# Substitutions in an antibody Fv against a MoaD/ThiS family protein

A helical arginine, held between two acidic antibody side chains, marks one side of the modelled site on this MoaD/ThiS family protein from Gammaproteobacteria. The site continues across neighbouring strands and loops. All structures and effects on binding described here are computed, not measured.

Target sequence: MNDLSAASETREVGINLFGGFRQFRKESTLSVNMESTFTVADLRRKVAGVFADDQEALSLLKASAFATDTRVLDETETVPTDVALALLPPVCGG

Starting Fv: VH: EVQLVESGGGVVQPGRSLRLSCAASEFSKGYLFSHWVRQAPGKGLEWVALILRDGSIKYYADSVKGRFTISRDNSKNTLYLQMNSLRAEDTAVYYCARDYLEKNGPPYGMDVWGQGTTVTVSS VL: EIVMTQSPAFMSATPGDKVNISCKASQDIVDVLNWYQQKPGEAAIFIIQEADILHPGISPRFSGSGYGTDFTLTINNIESEDAAYYFCLQYFDYLYTFGGGTKVEIK

A model of the two together, with the target as the first chain:
Amino acid sequence: MNDLSAASETREVGINLFGGFRQFRKESTLSVNMESTFTVADLRRKVAGVFADDQEALSLLKASAFATDTRVLDETETVPTDVALALLPPVCGG
Amino acid sequence: EVQLVESGGGVVQPGRSLRLSCAASEFSKGYLFSHWVRQAPGKGLEWVALILRDGSIKYYADSVKGRFTISRDNSKNTLYLQMNSLRAEDTAVYYCARDYLEKNGPPYGMDVWGQGTTVTVSS
Amino acid sequence: EIVMTQSPAFMSATPGDKVNISCKASQDIVDVLNWYQQKPGEAAIFIIQEADILHPGISPRFSGSGYGTDFTLTINNIESEDAAYYFCLQYFDYLYTFGGGTKVEIK
């Protein structure tokens, strides 16, 4: 019996972690599987699932921005393909 | 290969203003932040400021906050540092630098540097 | 602000020596620290990424170690071409800071 995975239009998305997120993960990047088309809100939700058991990480995530090398992304926009992504926490006391 | 070239340095009196520029030879690779860094004569390096390419994120060292403004003009691929209310302690060689950002790799902290431009603030 | 304390400020070495340069951070920065080499009038050369990853094309005589607050750059079998200014950089948060630098002379 062959185990058939549904052919999906998912892709692996890498996110560079900055600041306090490095305290929650040893690796400098986080990889998640996403639909071929997704919004920033969708990505935030997927990342929240990764940190589901860590309230401090979830609080930081709510206050953080997703960015490309050129700009901060809006919550409702579709995340561009073939770009580097960064998760940028705020700076306290700034 | 990216090359960064600073310009706009010179000799100015305290209290005056100066604007530094940093031109990039190409944008073949992605960068997260652009930076200004300075080195006073006989001293170590001091980070001055950073900016994201769209200008939405900027941070400054306490020593220059309120006096210096980092900015960029993406149509000219040029980074700027507007330096107001200059003081003798601002005398330094000023470098621009960039953080390379790979799609699936860790960000490099300031992996490309310019050759520097000299600012002298004296009466 | 994260303070990086680098030592020594200068040293003189003989070809063939093993040289250690120290950077200490005022708080835990995990491994988010780079090492650079800078010769007068030249661009900085990126030598060690994230405390211990040798940059491609850099001599394997260079190595880095450390985690948390204490970091070391090691130059094995030092050569005359290694005479330079060496510095560490933390980029754990957006207020990047450098170590004070180490001038290495070869005699």
């Amino acid at each position: 019996m062959n185990d058939l995975s549904a052919a999906s239009e998912t892709r692996e998305v890498g996110i560079n972690l900055f600041g306090g997120f490095r305290q929650f993960r040893k690796e400098s990047t986080l990889s998640v599987n996403m639909e071929s088309t997704f919004t920033v809100a969708d990505l935030r939700r997927k990342v929240a699932g990764v940190f589901a058991d860590d309230q401090e990480a979830l609080s930081l995530l709510k206050a953080s921005a997703f960015a490309t090398d050129t700009r901060v992304l809006d919550e409702t926009e579709t995340v561009p393909t073939d770009v580097a992504l960064a998760l940028l926490p705020p700076v306290c006391g700034g | 290969e990216v090359q960064l070239v600073e310009s706009g340095g010179g000799v100015v009196q305290p209290g005056r203003s100066l604007r530094l520029s940093c031109a990039a030879s190409e944008f073949s690779k992605g960068y997260l932040f652009s930076h200004w860094v300075r080195q006073a004569p006989g001293k170590g390096l001091e980070w001055v400021a950073l900016i994201l390419r769209d200008g939405s994120i900027k941070y400054y060292a306490d020593s220059v906050k309120g006096r210096f403004t980092i900015s960029r003009d993406n149509s000219k691929n040029t980074l700027y540092l507007q330096m107001n209310s200059l003081r003798a302690e601002d005398t330094a060689v000023y470098y621009c630098a960039r953080d390379y950002l790979e799609k699936n790799g860790p960000p490099y902290g300031m992996d490309v540097w310019g050759q520097g431009t000299t600012v002298t603030v004296s009466s | 602000e994260i303070v990086m304390t680098q030592s020594p400020a200068f040293m003189s070495a003989t070809p063939g020596d093993k040289v250690n340069i120290s950077c200490k951070a005022s708080q835990d920065i995990v491994d988010v620290l780079n090492w650079y080499q800078q010769k007068p009038g030249e661009a900085a050369i990126f030598i060690i990424q994230e405390a211990d990853i040798l940059h491609p094309g850099i001599s394997p005589r260079f190595s880095g170690s450390g985690y948390g607050t204490d970091f070391t750059l090691t130059i094995n079998n030092i050569e005359s071409e290694d005479a330079a200014y060496y510095f560490c950089l933390q980029y754990f948060d957006y207020l990047y800071t450098f170590g004070g630098g180490t001038k290495v002379e070869i005699k």

Numbering is sequential along each chain. Binder residues carry a VH or VL label, and unlabelled residues belong to the target.

Initially, VL Asp31 and VL Glu50 form salt bridges with Arg22, while VL Tyr94 reaches Pro89 and Val91. CDR-H2 binds the loop from Asp69 to Val72, and CDR-H3 covers Asn16, Phe18 and Ala84.

## VH Y31I+I57Y+Y59L and VL F92Y

Taken together, these substitutions appear to disfavor predicted binding. VH Tyr57 fills space beside Val72, Leu88 and Val91, and VL Tyr92 hydrogen-bonds to Gln23. However, the hydrogen bonds from VL position 92 to Gly19 and from VH Asp54 to Val72 disappear, which may outweigh the added packing.

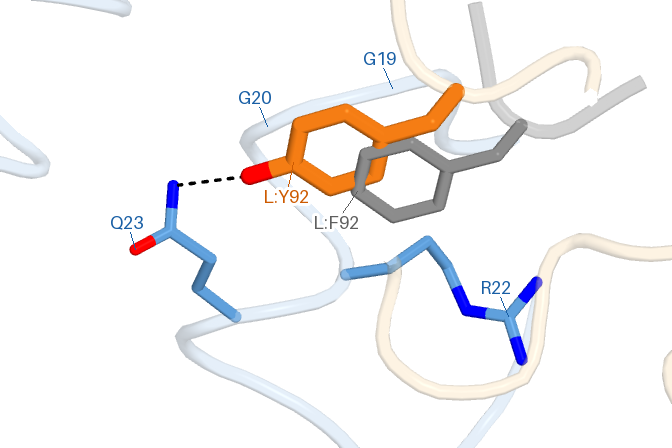
VL F92Y beside Gly19, Gly20, Arg22 and Gln23, with the old side chain gray, the new one orange and target residues blue. In every panel, a dashed line is a polar contact in that particular model; the text counts only contacts that most of the models share.

## VH L52M+P107A and VL Y91V

Against the target, this combination makes for an essentially unchanged binder in the prediction. VH Met52 lies against Arg71, Val72 and Leu88, and VH Ala107 adds a backbone hydrogen bond to Asn16. VL Val91 makes no lasting contact, while VL Phe92 loses its bond to Gly19, possibly offsetting the gains.

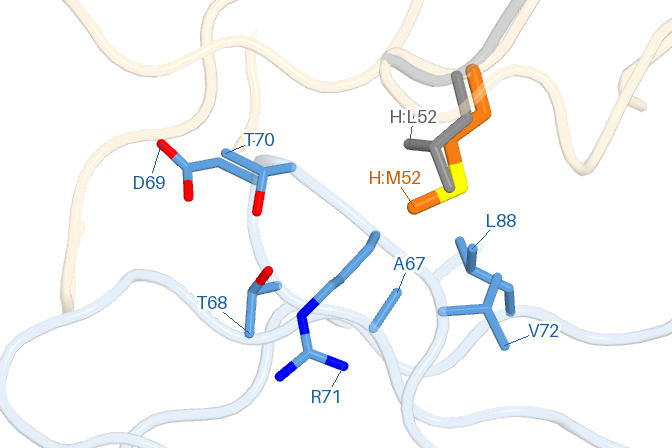
VH L52M beside Ala67 through Val72 and Leu88.

## VH F33Y+R53E and VL V32D

The predicted consequence of these substitutions is greatly weakened binding, with no reliable model of the complex. VH Glu53 replaces the salt-bridge partner of Asp69 with a like charge, a plausible cause that cannot be separated from the other two changes.

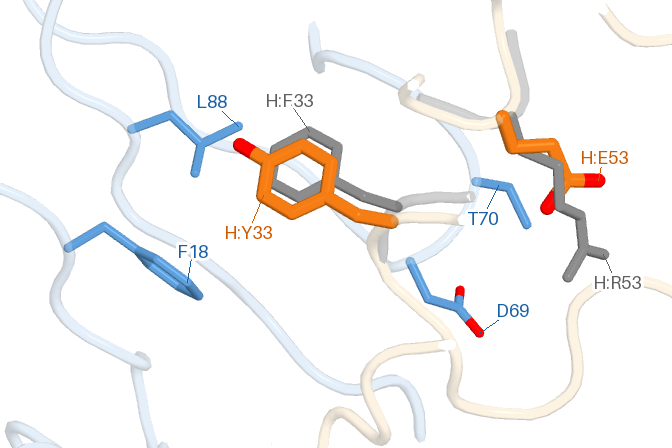
VH R53E+F33Y with Phe18, Asp69, Thr70 and Leu88.

## VH L52M

VH L52M alone is modelled as probably a better binder. Leucine only grazes Arg71 and Val72, whereas the longer, flexible methionine settles against both, suggesting a closer fit to this loop. VH Lys103 also gains contact with Val83. This variant replaces the starting Fv as the best design so far.

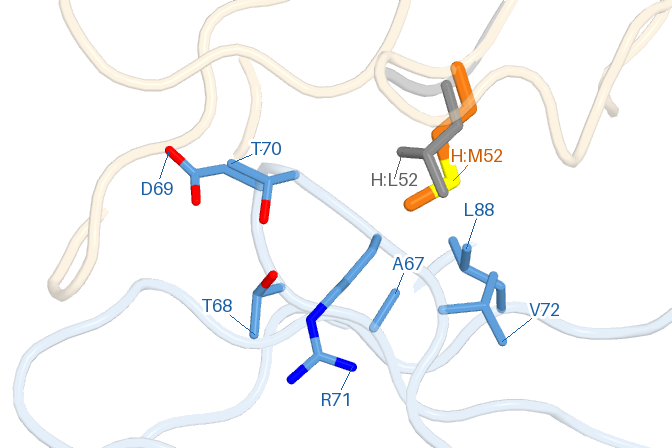
VH L52M with Arg71, Val72 and neighbouring target residues.

## VH M52W+D54F+L101P and VL Y94H

As a group, these substitutions appear to strongly disfavor binding, and the prediction yields no dependable pose. All four replace contacting residues, including VH Asp54 and VL Tyr94, which hydrogen-bond to the target backbone. Their individual costs are unresolved.

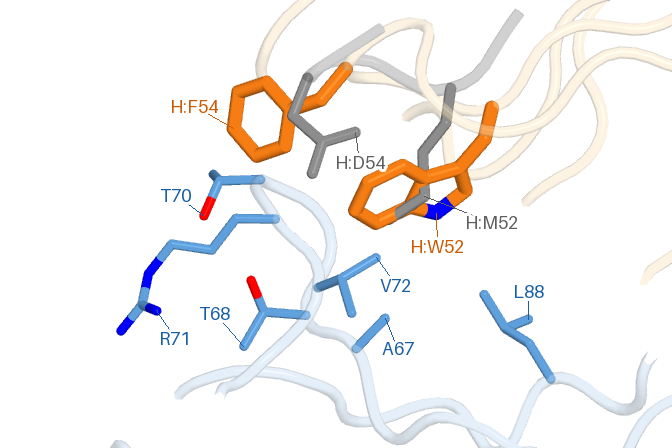
VH M52W+D54F near Thr70, Arg71, Val72 and Leu88.

## VH P106E and VL V30Y+F92N

This set makes for a much worse predicted binder. VL Asn92 loses the phenylalanine's packing against Gly19 and Gln23 and its backbone hydrogen bond, perhaps because a small polar group covers this glycine-rich surface poorly. VL Tyr30 still meets Arg22 and Gln23, and VH Glu106 remains peripheral. VH Lys103 loses contact with Val83 and Ala84.

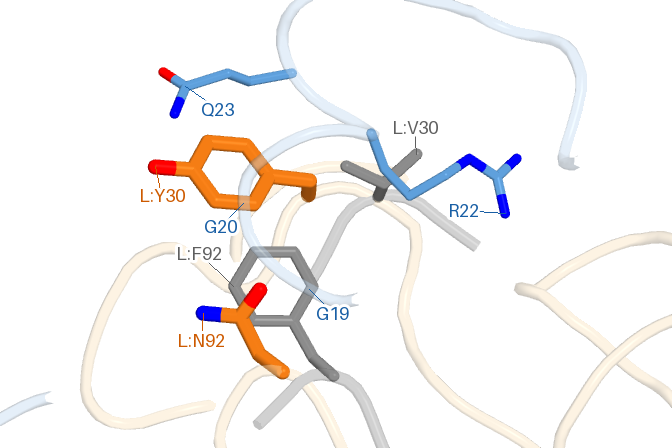
VL F92N+V30Y beside Gly19, Gly20, Arg22 and Gln23.

## VH L101H+P107I and VL V32E+F92T

The computed consequence of these substitutions is weakened binding. VL Glu32 adds a salt bridge to Arg22, but both new VH residues disengage from the surface around Asn16, and VL Thr92 only brushes the target. The bridge from VH Arg53 to Asp69 also breaks. One new charge pair seems insufficient compensation.

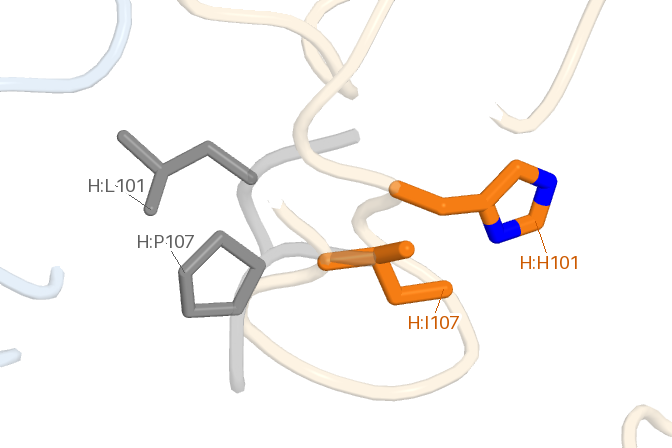
VH L101H+P107I, with the old binder overlaid on the new pose and no target residue close enough to draw.

## VH D54A and VL F92L+Y94R

This variant is predicted to be probably a much worse binder and cannot be placed reliably on the target. The three replaced residues supply hydrogen bonds to the backbone at Thr70, Val72, Gly19 and Pro89, so several anchors may be disturbed at once.

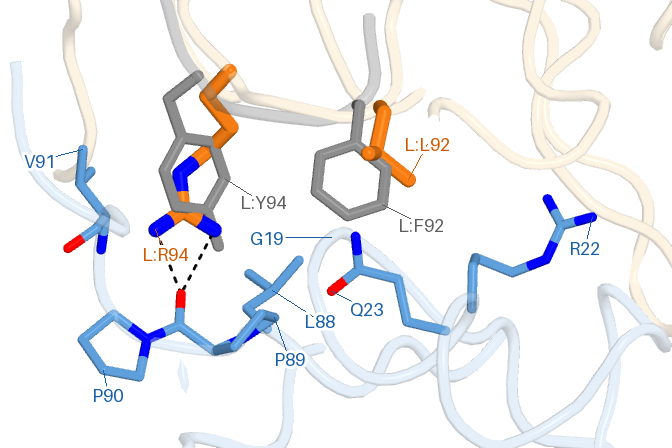
VL Y94R+F92L near Gly19, Gln23, Pro89 and Val91.

## VL Y94V

Taken on its own, VL Y94V appears to strongly disfavor binding in the model. Valine retains contact with Val91, but its side chain cannot hydrogen-bond, and the link to the Pro89 backbone disappears. The salt bridge from VH Arg53 to Asp69 is also lost, despite new VH contacts nearby. Hydrophobic contact alone seems inadequate at VL position 94.

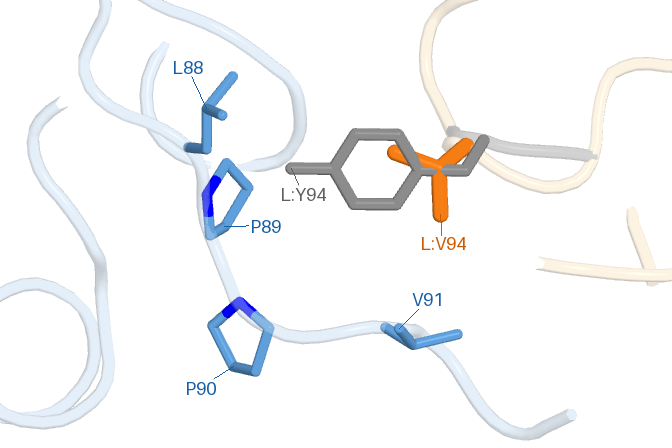
VL Y94V beside Leu88, Pro89, Pro90 and Val91.

## VH K29P+L32I+D99Q+Y108S

Against the target, these substitutions make for a better predicted binder. VH Ile32 contacts Asp69 and Leu88 as well as Phe18, VH Gly30 gains a backbone hydrogen bond to Asp69, and VH Leu101 reaches Ala86. The other three new residues make little or no contact, but may help seat the loops. All four are carried forward.

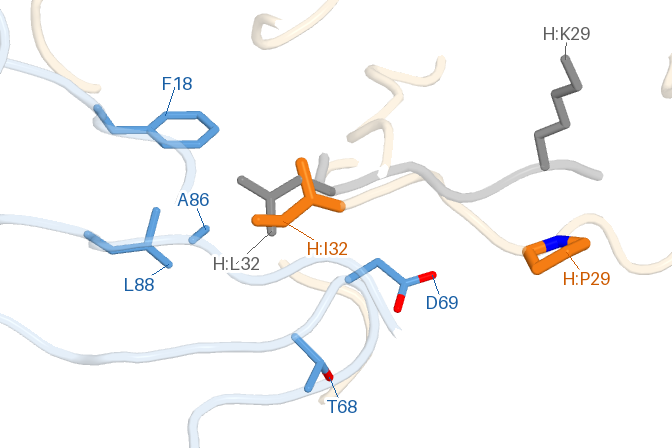
VH L32I+K29P with Phe18, Thr68, Asp69, Ala86 and Leu88.

## VH E102M+G105Q and VL Y94N

The expected consequence of this combination is strengthened binding. VH Gln105 adds a backbone hydrogen bond to Asn16, while VH Met102 preserves the existing one. VL Asn94 keeps the bond to Pro89, suggesting that a suitable donor matters more there than an aromatic ring. VL Leu95 takes over packing against Val91, and VH Phe33 meets Leu88. This becomes the best design so far.

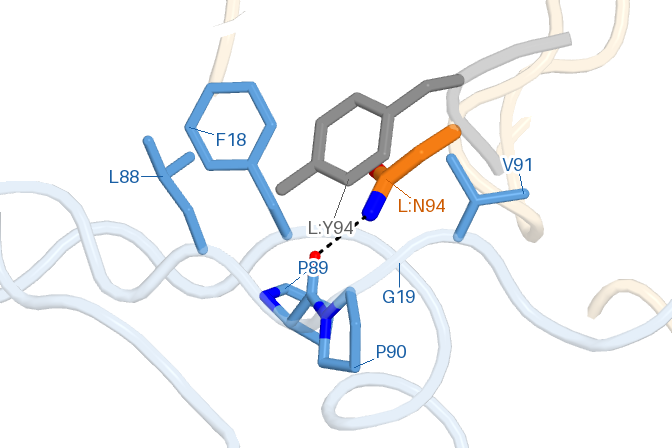
VL Y94N with Phe18, Gly19 and Leu88 through Val91.

## VH Y31L+R53K and VL Y91W

The prediction for this set is probably a worse binder. VH Lys53 retains the positive charge but not the salt bridge to Asp69, suggesting that arginine's reach and geometry matter. VL Trp91 gains contact with Phe18 and VH Leu31 stays marginal, while hydrogen bonds from VH Gln105 to Asn16 and from VL Glu50 to Ser28 are lost.

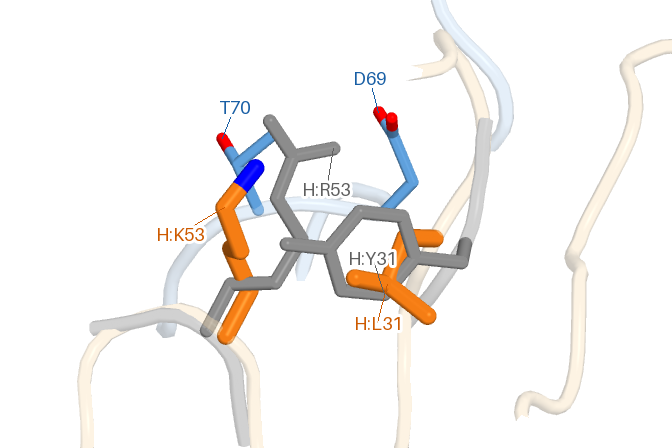
VH R53K+Y31L beside Asp69 and Thr70.

## VH K103G

By itself, VH K103G appears to disfavor predicted binding. Removing the side chain eliminates packing against Val83 and Ala84, and VH Gln105 loses its bond to Asn16. Glycine may also loosen CDR-H3, and a new contact between VH Ile32 and Leu88 does not compensate.

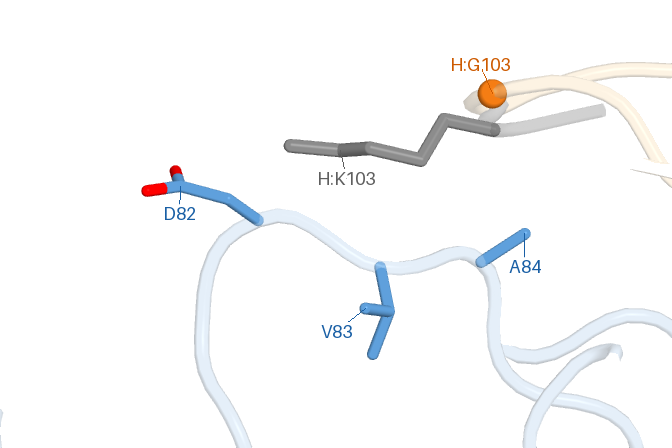
VH K103G beside Asp82, Val83 and Ala84.

## VH F33M+Y59M+K103I and VL D31W

These substitutions make for a far worse computed binder, with no trustworthy bound arrangement. VL D31W removes a charge partner of Arg22, while the VH changes alter residues lying against Leu88, Val91, Val83 and Ala84. Any of them could contribute.

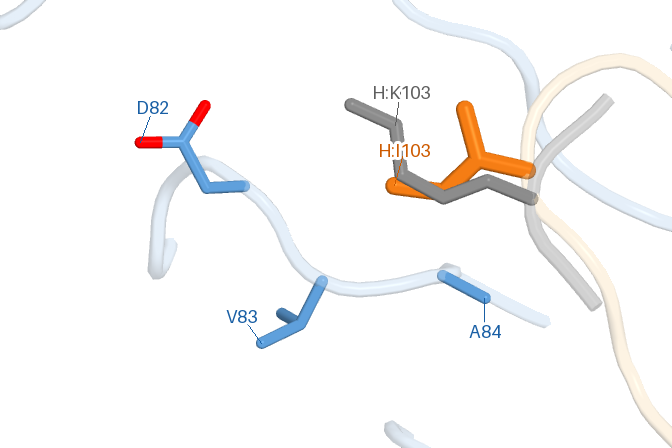
VH K103I with Asp82, Val83 and Ala84.

## VH Y59L+M102F and VL V30I

The modelled consequence of this set is weakened binding. VL Ile30 keeps contact with Arg22 but loses Gln23. VH Leu59 still meets Val91, and VH Phe102 keeps the backbone bond to Asn16. These small contact differences do not clearly explain the decline.

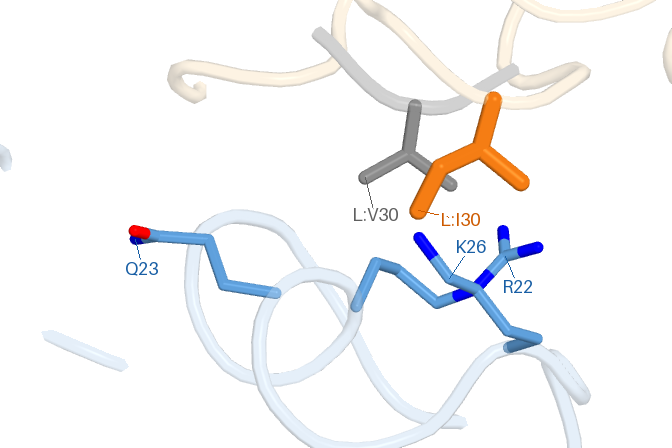
VL V30I near Arg22, Gln23 and Lys26.

## VH M52L+M102E and VL D93S+N94S

This variant is computed to be probably a much worse binder. VH Leu52 loses Ala67 and Val72, VH Glu102 lacks the bond to Asn16, and VH Leu101 loses Asp69 and Ala86. VL Ser94 bonds to the backbone of Pro90 instead of Pro89, and VL Ser93 makes no stable contact. The cost may be spread over several patches.

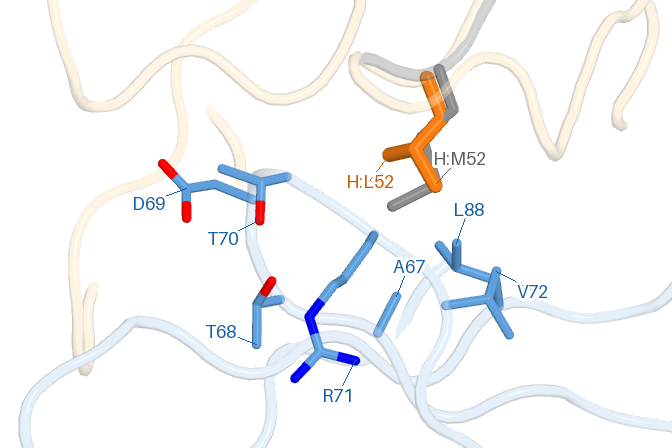
VH M52L with Ala67 through Val72 and Leu88.

## VH R53L+K103S and VL F92I

Together, these substitutions appear to disfavor binding in the prediction. Uncharged VH Leu53 cannot form the Asp69 salt bridge, and VL Ile92 keeps Gln23 but gives up Gly19 and Gly20. VH Ser103 gains a hydrogen bond to the Ala84 backbone but loses Val83, and the bond from VH Gln105 to Asn16 disappears.

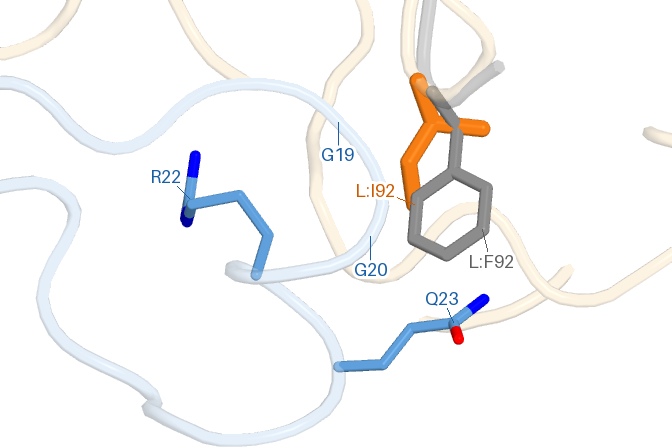
VL F92I beside Gly19, Gly20, Arg22 and Gln23.

## VL V30D

Against the target, VL V30D makes for a worse predicted binder. Aspartate trades packing against Gln23 for a hydrogen bond to its backbone, and touches Arg22 without forming a salt bridge. Partly burying a charge next to VL Asp31 may cost more than the new bond returns.

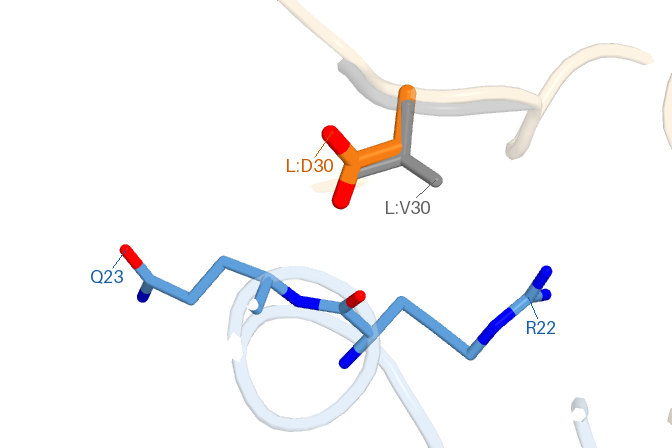
VL V30D beside Arg22 and Gln23.

## VH K29P+L32I+L52M+D99Q+E102M+G105Q+Y108S and VL Y94N

The best design overall carries these eight substitutions. It is predicted to bind far better than the starting Fv, and its interface is modelled with confidence.

Final Fv: VH: EVQLVESGGGVVQPGRSLRLSCAASEFSPGYIFSHWVRQAPGKGLEWVALIMRDGSIKYYADSVKGRFTISRDNSKNTLYLQMNSLRAEDTAVYYCARQYLMKNQPPSGMDVWGQGTTVTVSS VL: EIVMTQSPAFMSATPGDKVNISCKASQDIVDVLNWYQQKPGEAAIFIIQEADILHPGISPRFSGSGYGTDFTLTINNIESEDAAYYFCLQYFDNLYTFGGGTKVEIK

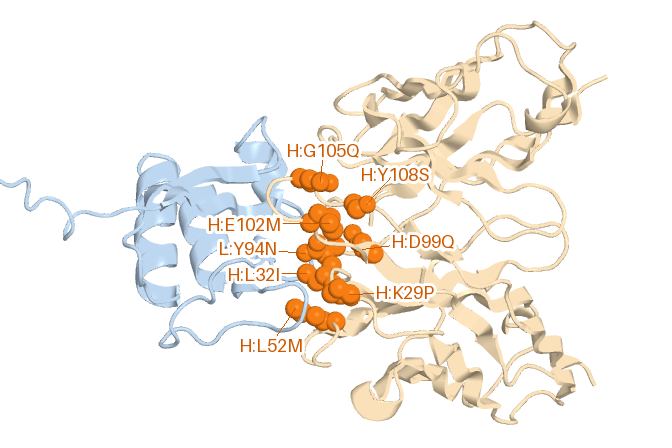
The final complex, with the target pale blue, the binder pale orange and side chains that differ from the start shown as orange spheres.

The predictions favor a binder that pairs with both Arg22 and Asp69: acidic VL Asp31 and VL Glu50 for the former, VH Arg53 for the latter. They also favor hydrogen bonds to the target backbone, from VH Asp54 to Thr70 and Val72, and from asparagine or tyrosine at VL position 94 to Pro89. The CDR-H3 backbone, in turn, bonds to Asn16.

For packing, single substitutions support flexible VH Met52 against Arg71 and Val72, long VH Lys103 against Val83 and Ala84, and small, nonpolar VL Val30 beside Gln23. Support for aromatic VL Phe92 over Gly19 and Gly20, and for aliphatic VH Ile32 and VH Leu101, comes only from combined changes, as does that for VH Arg53, VH Asp54 and VL Asp31. VL Glu50 is never varied.

The predictions disfavor valine at VL position 94, glycine at VH position 103 and aspartate at VL position 30, and they generally disfavor gaining a new contact at the expense of an established salt bridge or backbone hydrogen bond.